The target was a nuclear transport factor 2 family protein from Halalkalibacter oceani.

Target (unprefixed residues): MTNDETFIREFDQAFTSGNLTWIAEHVVEDIEWTVIGEPALKGKQALLDGISQMMAQPLEEHQLLRVVANQQWAVVEGTMEMEVEQGIRHAFSVCDLYDLEDGKVKALTTYVVDRGEVK

Starting antibody Fv (heavy chain H: and light chain L:, each numbered sequentially): VH: EVQLVESGGGLVQPGGSLRLSCAASGFLIEDYYMNWVRQAPGKGLEWVSYITYYLDNEYYADSVKGRFTISRDNAKNSLYLQMNSLRAEDTAVYYCARWKVGNFNKNKSKSLDYWGQGTLVTVSS VL: DIVMTQSPLSLPVTPGEPASISCRSSQSLSFMFSLNFLDWYLQKPGQSPQLLIYLASFRDSGVPDRFSGSGSGTDFTLKISRVEAEDVGVYYCMQTLGTATFGQGTRLEIK

Co-folded model of the target and the binder:
């Protein structure tokens, strides 16, 4: 596992656990987070608030599948489950694209595919 | 038992200043997003400000930006609202309220699950 | 700012009958994972507001199951299957996607 890949796995863990202090230290001030199909969140403060909103329900069964990273960019493929309505759980596939600059995240692009209700 | 108790309301002239306090018990405010919400007499609810558990991140409604400052003192487990340049339209009951989500809570919505009883601020000549 | 519009603003109800309150937002409240960032609050006479429903459809702890929330995107509904005397008060929706904003409130009264 490369140093770049290790950083991205640490970032994903901080992101999905809501470790906002760690995230704040590892992103640029003018970071953008774009969830495809939604308006971009611009700036560090907006990002941190957005992470809290994303974590509005527990992320369950979170699993990373593929992680590809170098010093300039990374791609992370993962899966998870979440209760989206009272008593109704869905499975999701997620792909995160990172733009990196000097050991920090400059931009994050997220694709989320709802795979439907889990039995 | 979670409790929030507001204090510091009163009568103040336009242009004046007032500092509201909210004493919290049953939880540590350093672990939660904390809010001020106000309600003018006979009117609906208006969100005013919040401060994140990630230190120094403060958000304000446009109507109070530059005039109000939210802060907390973790040692006293208390939340504050410094209100400057007060206007008649700031007359309201001010509520302290907690986000449902904190540092160690898996449920991370920005829902206001505990509210204080409120403190009345009257801005009048 | 996201504008929240409630209807009706006044809702007289006979005890035991159902009630329905609508909330519409000026833009979609959906964000990631199909979650809708919309809460419902009840302010009983002389009391502080209390949380009823969060994320459009989840009941807060201790809220009776006669309360249910539904909707997505821009249109949301709070339903009370059988209104009880203790349900009187003002109901507010609140968006939690951006800087929080409340609807105007719906006053529910026993007629």

All structures and binding outcomes below were computed rather than measured.

## Round 1

L:F31Q, L:S57E and L:F58S were combined. L:F31, in CDR-L1, lay against target W33, V35, E38 and L41. In CDR-L2, L:S57 grazed V84–Q86 and L:F58 covered Q57 and E83–Q86.

The variant was predicted to be much less able to bind than the starting baseline. No reliable pose emerged. Replacing two well-packed rings with polar groups probably sacrificed buried surface, although no substitution was tested alone.

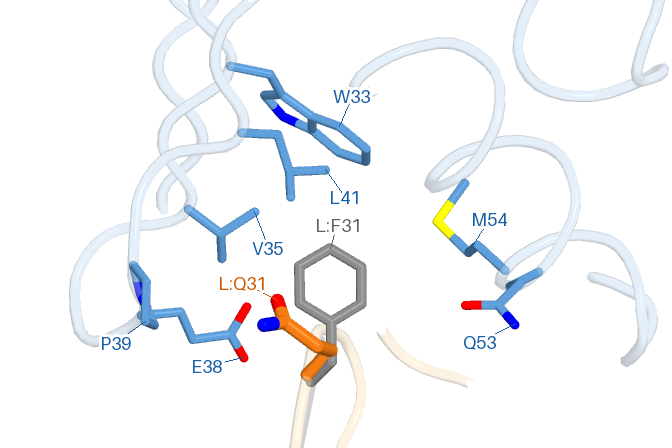
L:F31Q near W33, V35, E38 and L41, with the old side chain gray, the new one orange and target residues blue. The close-ups each come from a single predicted structure, whose polar contacts are dashed; the discussion ignores those that don't recur across predictions.

## Round 2

H:K110S shortened a CDR-H3 lysine that rested on helical Q53.

Predicted consequence: strengthened binding, making this the baseline. Serine only brushed A56. In CDR-H2, H:T52 and H:Y53 gained hydrogen bonds to Q45 and T21, respectively, while H:Y50 lost its bond to D49. Removing the long, charged side chain may have let the heavy chain settle differently.

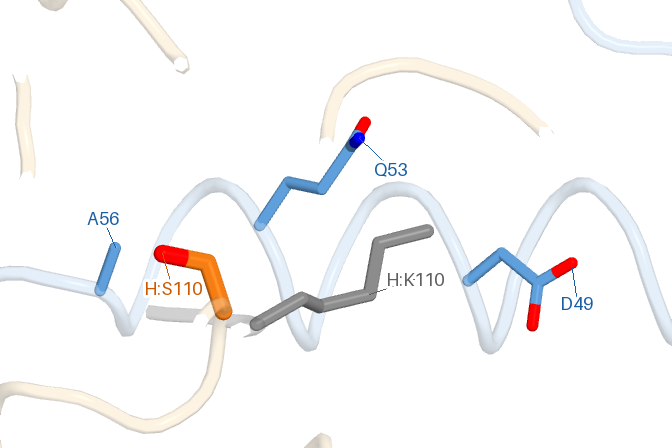
H:K110S with D49, Q53 and A56.

## Round 3

H:Y53W accompanied L:F33Y. H:Y53 contacted L20 and hydrogen-bonded to T21; L:F33 sat among M54, L59, M80, M82, F92 and V112.

Modelled binding about matched the baseline, which was retained. H:W53 kept L20 but lost the T21 bond, and L:Y33 kept all six neighbours. Both sites apparently accommodated another aromatic ring.

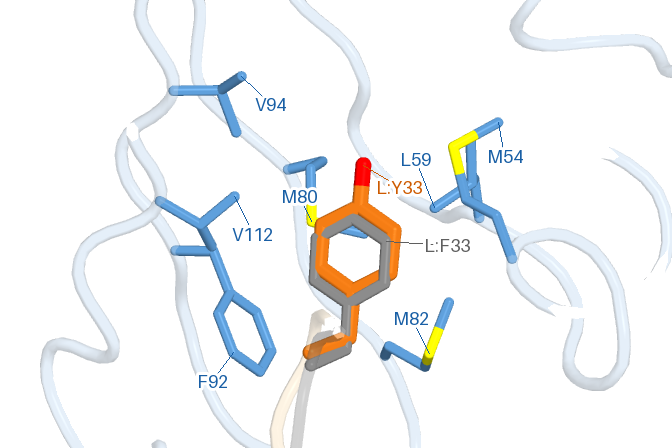
L:F33Y among M54, L59, M80, M82, F92 and V112.

## Round 4

L:F33Y was combined with L:S34L and L:S57T. L:F33 occupied its hydrophobic pocket, L:S34 lightly touched D114, and L:S57 hydrogen-bonded to the Q86 backbone.

The variant was expected to bind far less well and was dropped. L:Y33 lost L59 and F92, L:L34 remained marginal to D114, and L:T57 met E85 without the Q86 bond. Since tyrosine had fitted before, a bulky, nonpolar leucine beside the aspartate was a plausible but unproven cause.

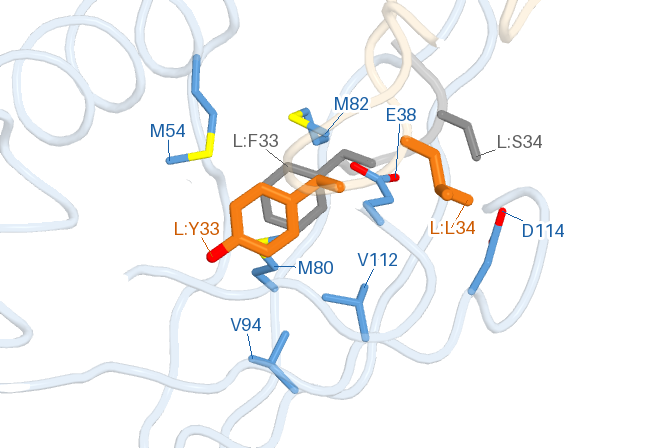
L:F33Y and L:S34L near M54, M80, M82, V112 and D114.

## Round 5

L:L55Y enlarged a CDR-L2 leucine lying against target loop residues A56 and Q57.

Computed consequence: greatly weakened binding, so the baseline stood. Tyrosine kept Q57 and hydrogen-bonded to the Q53 backbone, but lost A56. Heavy-chain bonds to Q45 and T21 also disappeared, suggesting that the larger ring shifted the fit.

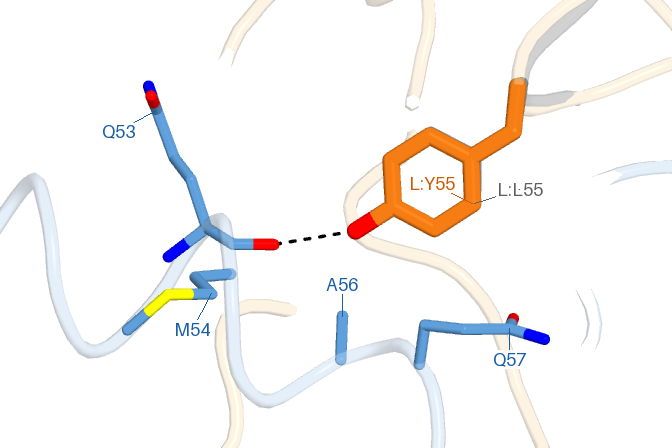
L:L55Y with Q53, A56 and Q57.

## Round 6

L:L97P altered a CDR-L3 residue whose backbone hydrogen-bonded to Q53.

This binder was predicted to bind more weakly than the baseline and was set aside. Proline made only glancing contact with Q53, and the heavy-chain bonds to Q45 and T21 were lost. Its ring may have constrained the loop unfavorably.

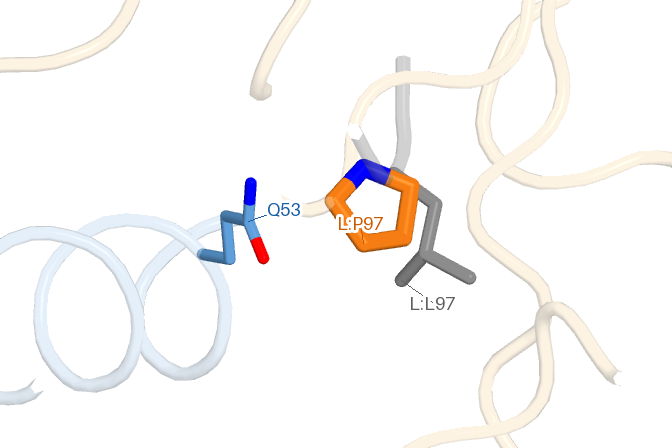
L:L97P beside Q53.

## Round 7

L:S57T was tested alone, at the serine bonded to the Q86 backbone.

The substitution was expected to leave the binder about as able to bind, and was not adopted. Threonine, which retains a hydroxyl, kept the bond and added contact with E85, apparently too little to matter.

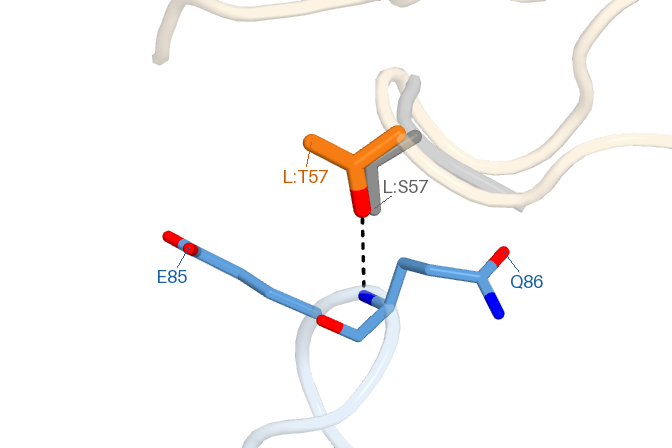
L:S57T with E85 and Q86.

## Round 8

L:F37P was paired with L:L97P. L:F37, in CDR-L1, lay against Q53 and A56, while the L:L97 backbone bonded to Q53.

Predicted consequence: sharply weakened binding, leaving the baseline unchanged. Both prolines touched Q53, but the bond and the A56 contact vanished. L:M32 also lost V112 and L:F33 lost L59. The deficit exceeded that of L:L97P alone, suggesting that the second proline distorted CDR-L1.

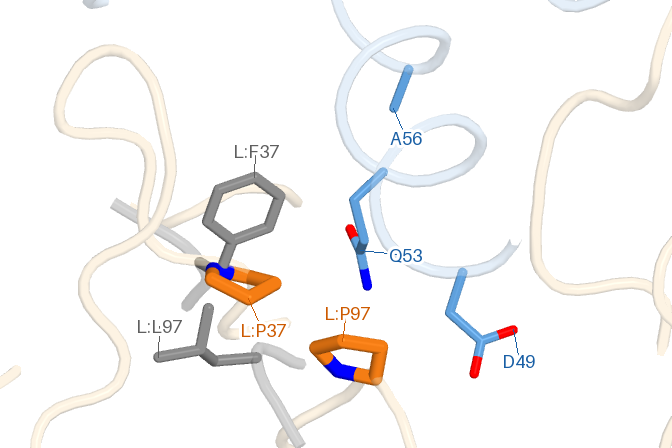
L:F37P and L:L97P with D49, Q53 and A56.

## Round 9

L:F31W, L:M32I and L:F33Y changed consecutive CDR-L1 residues. In the baseline, L:F31 touched E38 and Q53, L:M32 touched W33, V35, M54 and V112, and L:F33 filled its pocket.

The modelled binder bound more strongly than the baseline and replaced it. L:W31 spanned W33, V35, E38, L41, G50, Q53 and M54. L:I32 kept only W33 and M54, while L:Y33 preserved the pocket contacts. The broad indole plausibly covered more hydrophobic surface, though its contribution was not isolated.

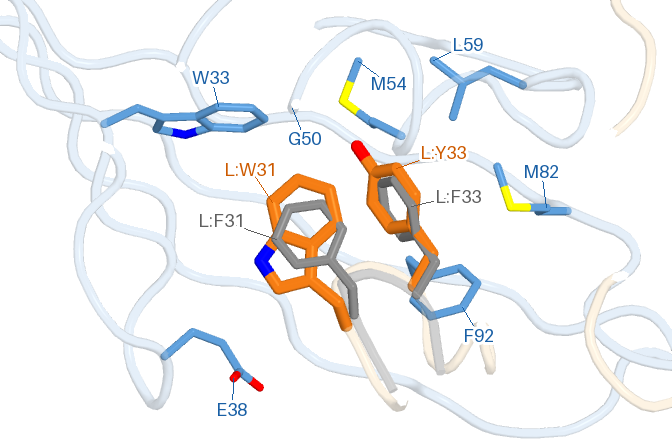
L:F31W and L:F33Y with W33, E38, M54, L59, M82 and F92.

## Round 10

H:N57T was combined with L:S57T. H:N57, in CDR-H2, packed against and hydrogen-bonded to Q45; L:S57 bonded to the Q86 backbone.

The pair was predicted to leave the binder better able to bind, and both were carried forward. The threonines preserved these interactions, L:T57 added E85, and H:Y53 gained packing against T21. L:S57T had been neutral on an earlier baseline, hinting at H:N57T or the combination, but these small contact changes did not clearly explain the gain.

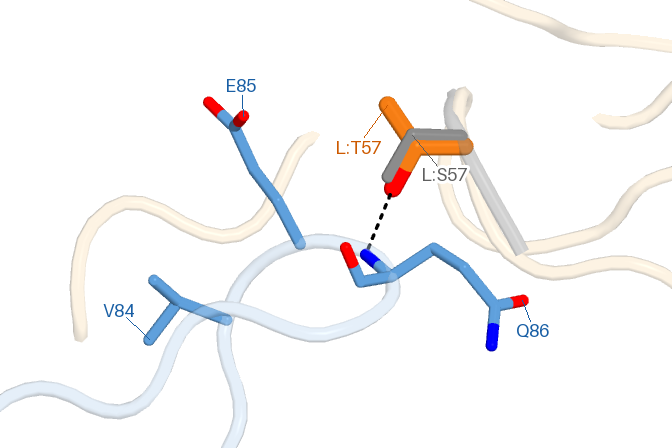
L:S57T with V84, E85 and Q86.

## Round 11

L:L35I, L:Y54R and L:L97T were introduced together. L:L35 rested on strand residues M82 and V84, framework L:Y54 skimmed Q57, and the L:L97 backbone bonded to Q53.

Expected consequence: roughly preserved binding, with no change of baseline. L:I35 kept both hydrophobic partners, L:R54 hydrogen-bonded to Q57, and L:T97 lost the Q53 bond. Either the changes offset one another or that bond was dispensable.

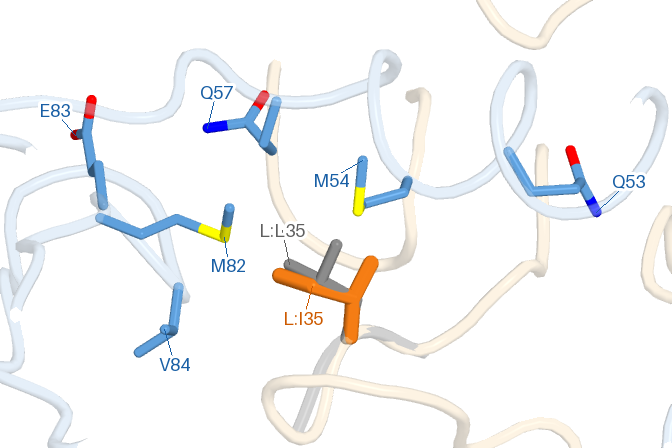
L:L35I near Q57, M82 and V84.

## Round 12

H:Y33S, H:L55Q and H:G102W involved all three heavy-chain CDRs. H:Y33 hydrogen-bonded to D49, H:L55 lay along K44, Q45 and L48, and H:G102 scarcely reached L20.

Computed binding was weaker than the baseline's, and none was kept. H:S33 had no stable contact, H:Q55 touched A24 and L48, and H:T52 lost Q45. H:W102 reached S17, G18 and M55, which apparently did not offset the altered hold on the Q45 helix.

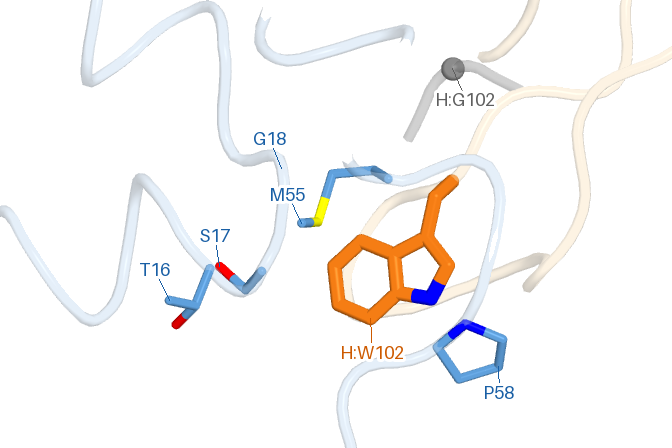
H:G102W near S17, G18 and M55, with the old binder superposed on the new pose.

## Round 13

H:F104V, H:N107I and L:L97Y were combined. In CDR-H3, H:F104 brushed S17 and G18, and H:N107 had no persistent contact. The L:L97 backbone bonded to Q53.

The variant was expected to be about equally able to bind, so the baseline remained. H:V104 settled against G18 and M55, H:I107 still lacked a partner, and L:Y97 kept the bond. Peripheral sites and a backbone-mediated contact plausibly placed few demands on these side chains.

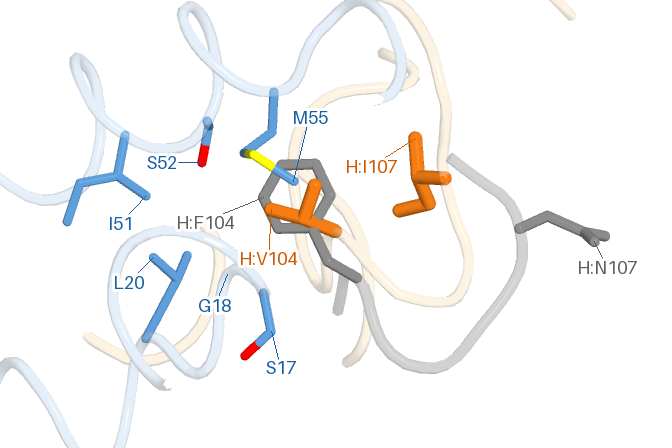
H:F104V and H:N107I with S17, G18 and M55.

## Round 14

L:F37A was paired with L:T96I. L:F37 lay against Q53, to which the L:T96 backbone hydrogen-bonded.

Predicted consequence: weakened binding, and the pair was discarded. Both new residues merely grazed Q53. Losing the ring and the bond together probably loosened this region, despite added L:I32 contacts with V35 and V112.

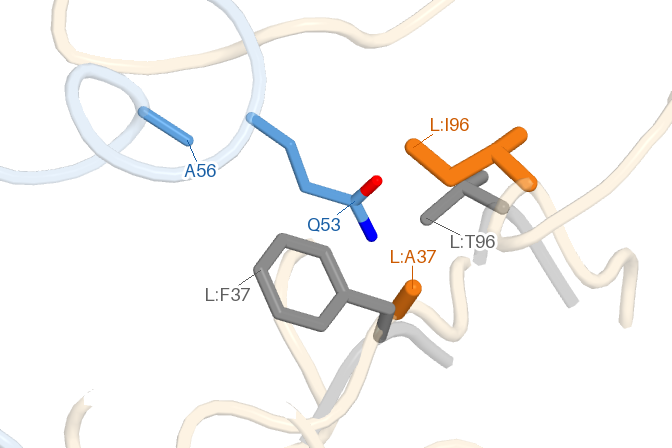
L:F37A and L:T96I with Q53 and A56.

## Final design and target preferences

The best design, from round 10, carried H:N57T, H:K110S, L:F31W, L:M32I, L:F33Y and L:S57T. It had a confidently modelled interface and was predicted to bind far better than the starting antibody.

Final sequences: VH: EVQLVESGGGLVQPGGSLRLSCAASGFLIEDYYMNWVRQAPGKGLEWVSYITYYLDTEYYADSVKGRFTISRDNAKNSLYLQMNSLRAEDTAVYYCARWKVGNFNKNKSSSLDYWGQGTLVTVSS VL: DIVMTQSPLSLPVTPGEPASISCRSSQSLSWIYSLNFLDWYLQKPGQSPQLLIYLATFRDSGVPDRFSGSGSGTDFTLKISRVEAEDVGVYYCMQTLGTATFGQGTRLEIK

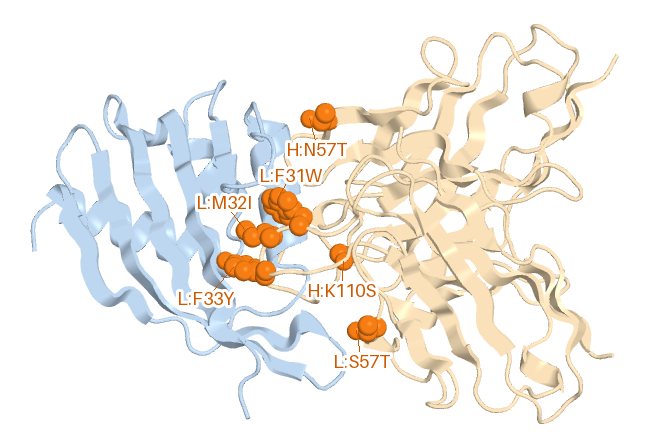
The final complex, with the target pale blue, the binder pale orange and side chains differing from the start as orange spheres.

The predictions favored a hydrophobic CDR-L1: a broad aromatic at L:31 across W33, V35 and L41, aliphatic residues at L:32 and L:35, and phenylalanine or tyrosine at L:33 in the M54/M82/F92 pocket. The best model also kept L:F37 and the CDR-L3 backbone against Q53, leucine at L:55, a small hydroxyl residue at L:57 and phenylalanine at L:58 along E83–Q86. On the heavy chain, it used threonines at H:52 and H:57 for Q45, tyrosines at H:33 and H:59 for D49, and a small residue at H:110.

Tyrosine at L:55 and proline at L:97 were individually disfavored. Combinations that removed the rings at L:31 and L:58, L:37 or H:33, or placed leucine at L:34 beside D114, also lowered predicted binding.